Side-chain swaps in a nanobody against ribosomal protein bL21

The target is the bacterial large ribosomal subunit protein bL21: MYAVIQDRGKQYVVKPGDRLRVDLLPAEAGSEVVFDRVLLTGGDAGIAVGRPVVDGVSVRAKVVAERKEAKIIVFKKKRRKRMRRKQGHRQRMTEVEVVSIG

The starting nanobody, numbered sequentially like the target: EVQLVESGGGTVQPGGSLRLSCEVSGTGLYFLARGWDRQAPGKQRELVATIILGIFLEYADSVKGRFAISRDKDKNTVYLEMNNLKPEDTAVYYCDVIYRYIDSEPWERSWGQGTQVTVSS

In silico complex, binder last:
Amino acid sequence: MYAVIQDRGKQYVVKPGDRLRVDLLPAEAGSEVVFDRVLLTGGDAGIAVGRPVVDGVSVRAKVVAERKEAKIIVFKKKRRKRMRRKQGHRQRMTEVEVVSIG
Amino acid sequence: EVQLVESGGGTVQPGGSLRLSCEVSGTGLYFLARGWDRQAPGKQRELVATIILGIFLEYADSVKGRFAISRDKDKNTVYLEMNNLKPEDTAVYYCDVIYRYIDSEPWERSWGQGTQVTVSS
């Protein structure tokens, strides 16, 4: 069984046991999070589609860790003398492990 | 509303191959899923293959390794390559799309009229 979730404007296809990285959540490692915007579920029984979400279905996941993406290169040095901005941004993410769909 | 035009069905001997096409008419469409269902006589309709979000491929266990789903990069067309066909693949095959217009809210689901695939000796 799999689901498509929508979380803060992004969509993910998930199955139990998957690890995925989502935008940072205010949640500690080991805590549970619930994704309640499920657009679609699929499996042996076929596809159920949401209007806009599938009622009574959520995805439960466990927070694994906070992660940082690879460094984003910003071209501030090409305009250093006219415009200066210190750039060292790495996108902060939460890695979760999907526990169940249901 | 979209229109779905299926083609590529026919009669083939066991072990043969067919390619199904489904052309989805319309512009400004966003697809959640595009795929194929089938229904054999006296059986319930079942999912055969689907592409979800343009990147995730799901197949029925009975067709894995034999069927391949794909889509045209520049068109709203989805294909089903069917190889090593067996008598049990005999069914009406329906294009099955889940879509919305870019500025419209509810997802819509549409099926085509079906194309017959017959595998017989």

All structures and binding outcomes here are computed predictions, and none comes from an assay.

Judged against the starting design, our first reference, Leu32→Arg confers greatly diminished predicted binding. Leu32, in the binder's CDR1, rests on the target's strand residues Val4, Leu39 and Leu40. The arginine variant cannot be placed reliably, probably because this hydrophobic patch offers a charge no partner.

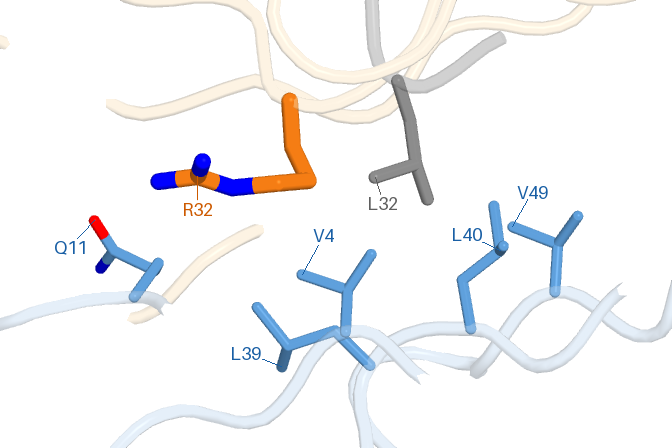
Leu32→Arg near target Val4, Leu39 and Leu40, with the old side chain in gray, the new in orange and target residues in blue. Throughout, dashed lines are the polar contacts of just the one model drawn; the discussion ignores those that don't recur across predictions.

Against the target, the Leu53→Arg variant is predicted to perform worse than the reference. Leu53, in CDR2, lies against target Gln11 and Val13, and with arginine the binding pose becomes uncertain. A compact nonpolar side chain likely covers this strand better than a long, charged one.

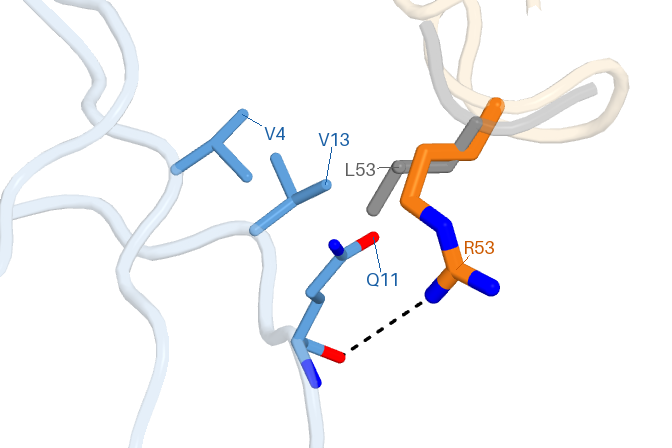
Leu53→Arg beside target Val4, Gln11 and Val13.

Predicted affinity after Leu32→Glu stands far below that of the reference. No dependable pose replaces the leucine's contacts with target Val4, Leu39 and Leu40. Both signs of charge now fare badly here, which suggests that the cost lies in pulling a charged group out of water onto hydrocarbon.

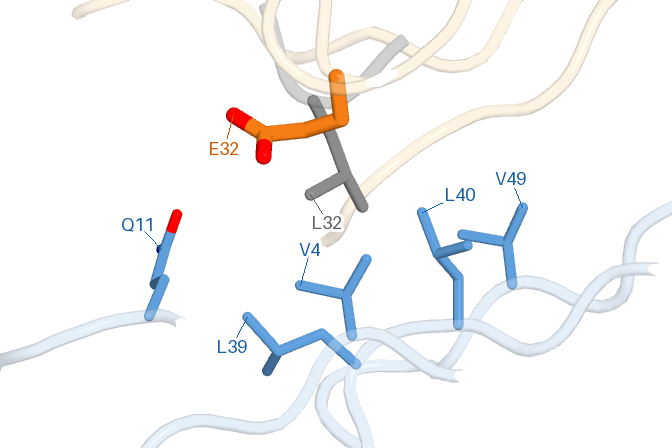
Leu32→Glu among target Val4, Leu39 and Leu40.

Leu53→His is flagged as a large drop in predicted affinity. The leucine's fit against target Gln11 and Val13 gives way to an unresolved pose. Histidine is shorter than arginine and mostly neutral, so polarity or shape, and not just charge, seems to matter at this position.

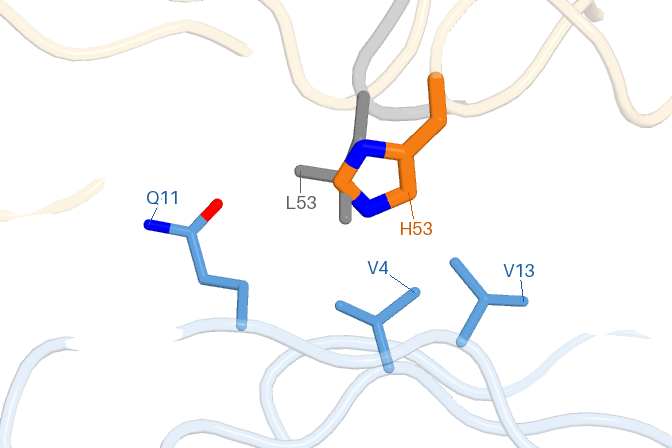
Leu53→His next to target Val4, Gln11 and Val13.

The Phe56→Leu + Glu58→Gln variant is built from the reference and is predicted to be the weaker binder. In CDR2, Phe56 touches target Tyr2, Val13 and Lys15, while Glu58 lies against Tyr2 and forms a salt bridge with Lys15. The variant, which has no trustworthy pose, gives up both an aromatic ring and a negative charge. Either loss could be responsible.

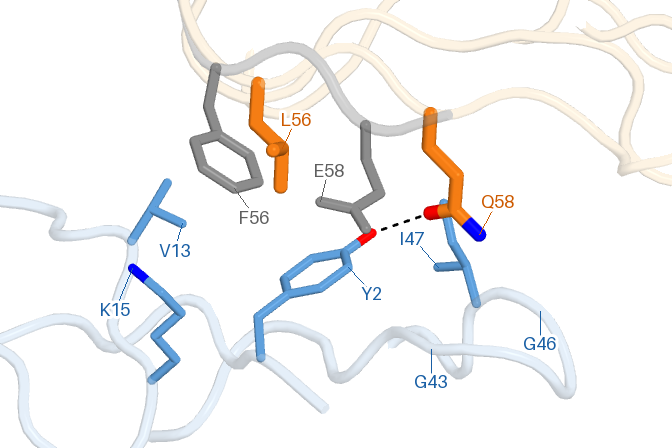
Phe56→Leu + Glu58→Gln with target Tyr2, Val13 and Lys15.

Judged against the reference, Ile98→Leu + Arg109→Gly confers much weaker predicted binding. In CDR3, Ile98 contacts target Val49, and Arg109 hydrogen-bonds to the backbone of target Ile47. The variant's placement is uncertain. Leucine moves a branch point, and glycine removes a side chain and loosens the backbone, but their effects cannot be separated.

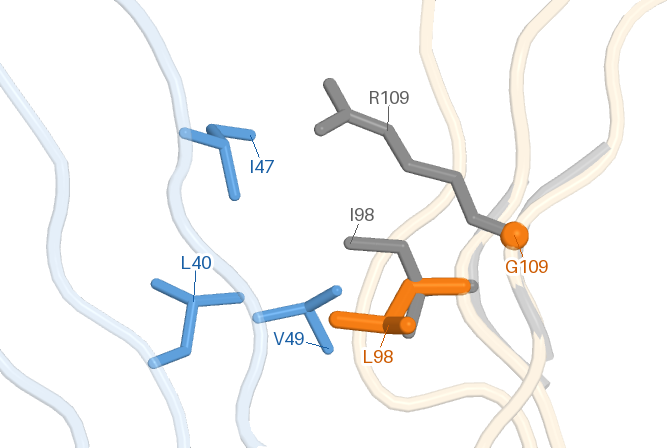
Ile98→Leu + Arg109→Gly laid onto the earlier design's pose, near target Leu40, Ile47 and Val49.

Against the target, the Ala33→Leu + Trp107→Leu variant is predicted to perform better than the reference. In CDR1, Ala33 only grazes target Leu40, whereas Leu33 reaches target Ile47. In CDR3, Trp107 skims Leu39 and the stretch from Val49 to Pro52, whereas Leu107 settles onto Leu39 and Val49. Elsewhere, binder Ile98 gains contact with Leu40, and Arg109 loses its backbone hydrogen bond. Closer nonpolar packing plausibly outweighs that loss, though neither swap can be credited alone. Both carry forward in the new reference.

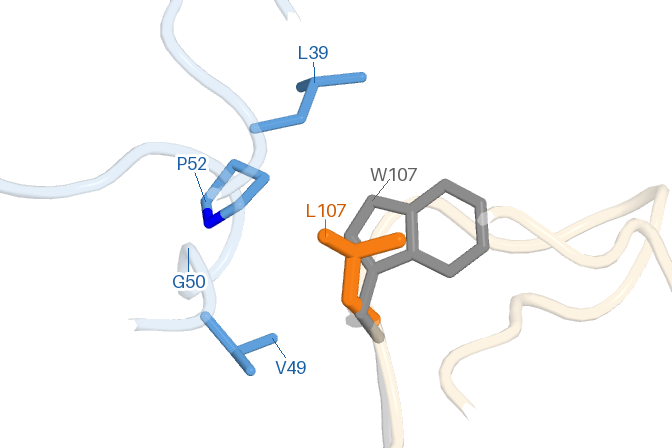
The Trp107→Leu swap with target Leu39, Val49, Gly50 and Pro52.

Predicted affinity after Phe56→Ile stands below that of the reference. Both side chains contact target Val13, so the contacts do not explain the decline. Together with the earlier variant carrying leucine here, it suggests that a broad, flat ring suits the position better than a branched chain.

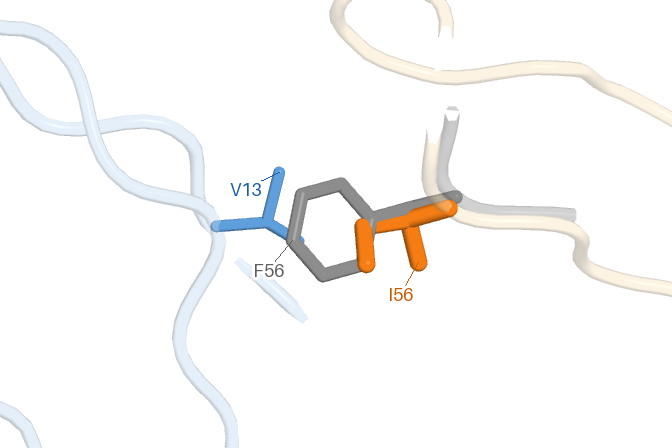
Phe56→Ile against target Val13.

Arg109→Tyr is flagged as a steep fall in predicted affinity. In this reference, Arg109 leans on target Ile47, and the tyrosine variant finds no reliable pose. A rigid ring may be unable to follow the path of arginine's flexible chain, or the charge may matter in a way the contacts do not show.

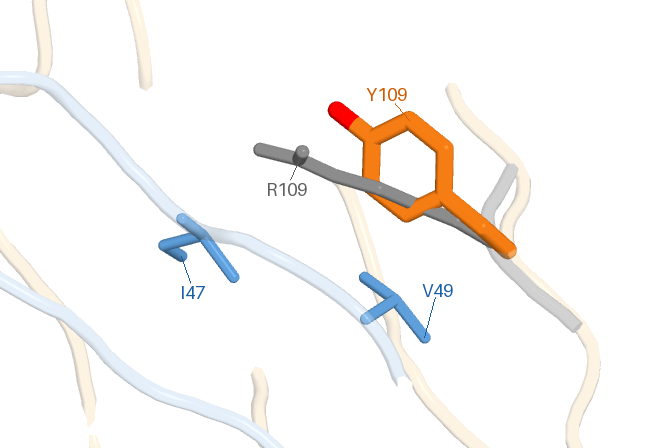
Arg109→Tyr laid onto the earlier design's pose, beside target Ile47 and Val49.

The Ile52→Tyr variant, built from the reference, is predicted to be by far the weaker binder. Ile52, in CDR2, sits against target Tyr2 and Val13. With tyrosine the complex cannot be modelled with confidence, perhaps because the larger side chain crowds the space between CDR2 and the target's strands.

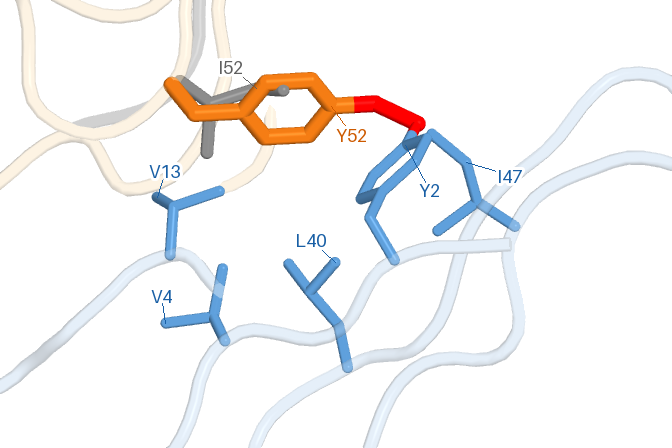
Ile52→Tyr near target Tyr2, Val4 and Val13.

Judged against the reference, Leu107→Trp confers sharply diminished predicted binding. The leucine's contacts with target Leu39 and Val49 give way to an uncertain pose. This swap restores the original tryptophan while keeping Leu33, so it shows that Leu107 matters in this background, probably because the bulky indole fits poorly. What Leu33 adds remains open.

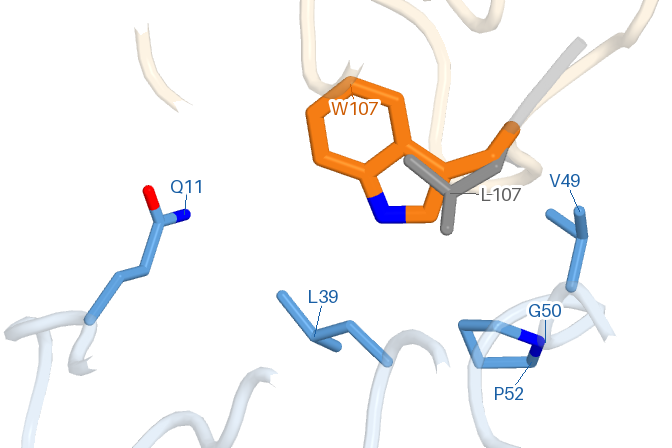
Leu107→Trp with target Leu39, Val49, Gly50 and Pro52.

Against the target, the Tyr30→His variant is predicted to perform better than the reference. Tyr30, in CDR1, hydrogen-bonds to target Gln11 in the starting design but has no persistent contact in the current reference. His30 makes a hydrogen bond to Gln11 again, and its shorter ring may place a polar atom at a better distance from the amide. His30 carries forward, and this variant becomes the reference.

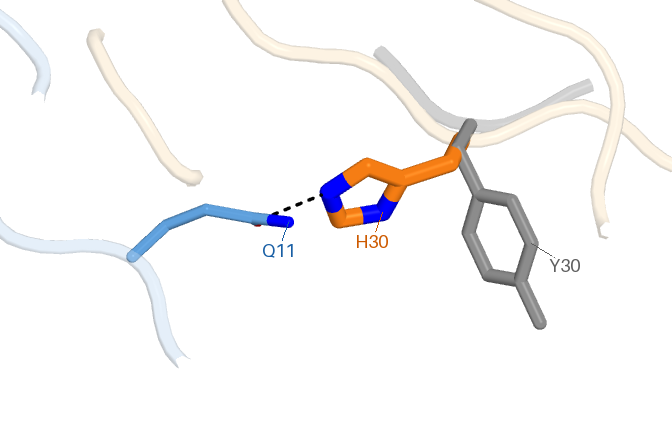
Tyr30→His beside target Gln11.

Predicted affinity after Arg100→His + Leu107→Tyr stands far below that of the reference. In CDR3, Arg100 hydrogen-bonds to target Gln6, while His100 holds no lasting contact. Leu107 covers Leu39, Val49 and Gly50, while Tyr107 keeps only Leu39. Binder Leu32 gains contact with Val4, but His30 loses its bond to Gln11 and Ile98 leaves Leu40, suggesting a wider shift. The result echoes tryptophan at 107, although the lost arginine may contribute too.

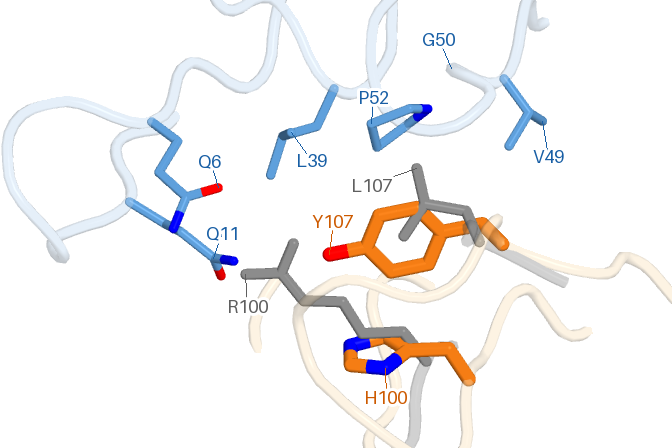
Arg100→His + Leu107→Tyr with target Gln6, Gln11, Leu39, Val49 and Gly50.

Leu53→Arg + Phe56→Tyr is flagged as a large decrease in predicted affinity. In this reference, Leu53 spans target Val4, Gln11, Tyr12 and Val13, and Phe56 touches Val13. The variant has no settled pose. Arginine at 53 is already unfavorable alone in the starting design, making it a likely contributor, and the effect of the added hydroxyl at 56 is unknown.

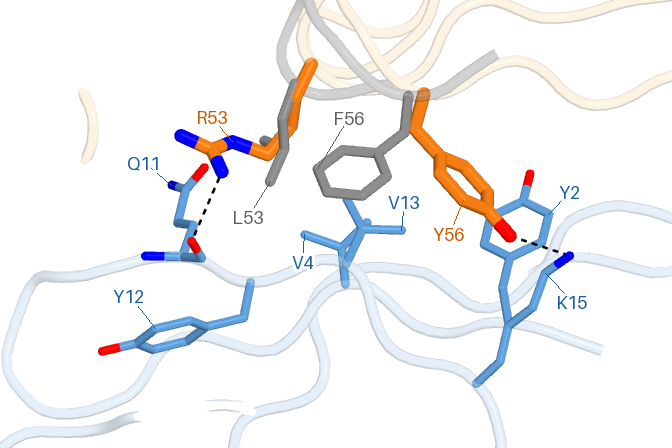
Leu53→Arg + Phe56→Tyr near target Val4, Gln11, Tyr12 and Val13.

The Ile52→Val variant is built from the reference and is predicted to be the stronger binder. Valine keeps the same partners, target Tyr2 and Val13, so the contacts alone do not account for the gain. Given the outcome with tyrosine, space may be tight here, and trimming a carbon may let CDR2 sit more comfortably. Val52 carries forward into the new reference.

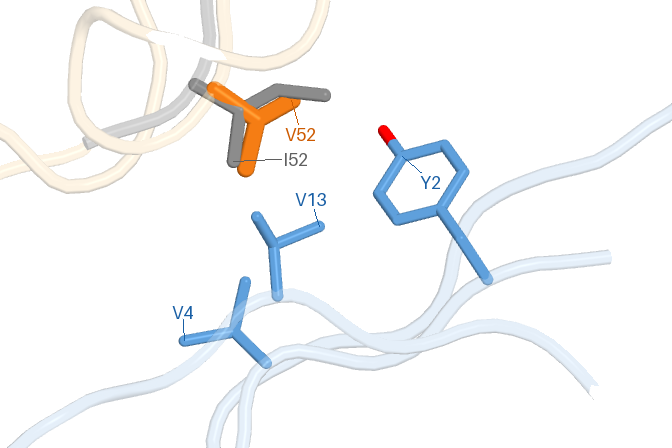
Ile52→Val with target Tyr2, Val4 and Val13.

Judged against the reference, Glu58→Asp confers essentially no change in predicted binding. Both acids lie against target Tyr2, and neither shows the starting design's salt bridge to Lys15. The position seems to tolerate a shorter side chain of the same charge. The reference keeps Glu58.

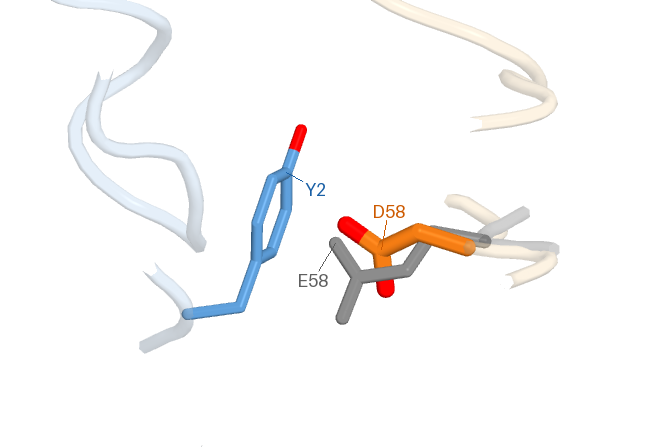
Glu58→Asp next to target Tyr2.

The best design overall carries Tyr30→His + Ala33→Leu + Ile52→Val + Trp107→Leu. It is predicted to bind far better than the starting design, with moderate confidence in the modelled interface.

Its sequence is: EVQLVESGGGTVQPGGSLRLSCEVSGTGLHFLLRGWDRQAPGKQRELVATIVLGIFLEYADSVKGRFAISRDKDKNTVYLEMNNLKPEDTAVYYCDVIYRYIDSEPLERSWGQGTQVTVSS

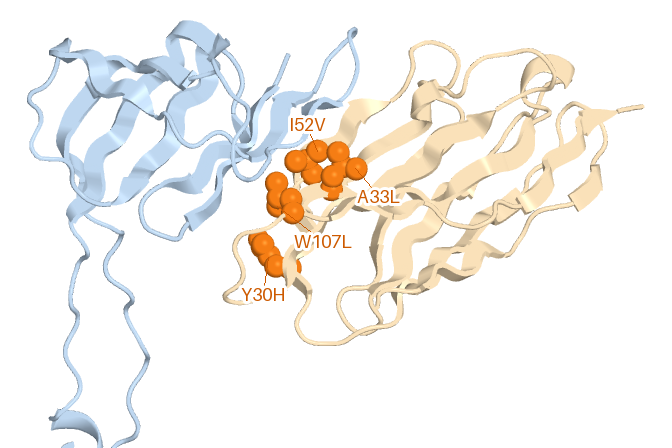
The whole final complex, with the target in pale blue, the binder in pale orange and the side chains that differ from the start as orange spheres.

On this target, the predictions favor moderately sized nonpolar side chains over the hydrophobic strand residues. The patch of target Leu39, Leu40, Ile47 and Val49 is covered by binder Leu32, Leu33, Ile98 and Leu107, with the binder's framework Leu47 also meeting target Ile47. The neighboring surface around target Tyr2, Val4 and Val13 is covered by CDR2, where the predictions favor a small valine at 52, leucine at 53 and phenylalanine at 56. Binder Ile55 adds an untested contact with Val13.

Polar side chains appear to suit places where the target offers a partner. Binder His30 pairs with Gln11, Arg100 with Gln6, and Glu105 with the loop residue Arg37, though only His30 is supported by a single swap. Position 58 accepts either acid, and arginine is preferred to tyrosine at 109, despite making no contact in the final model. The predictions argue against charge at 32, arginine or histidine at 53, isoleucine at 56, and bulky aromatic rings at 52 or 107.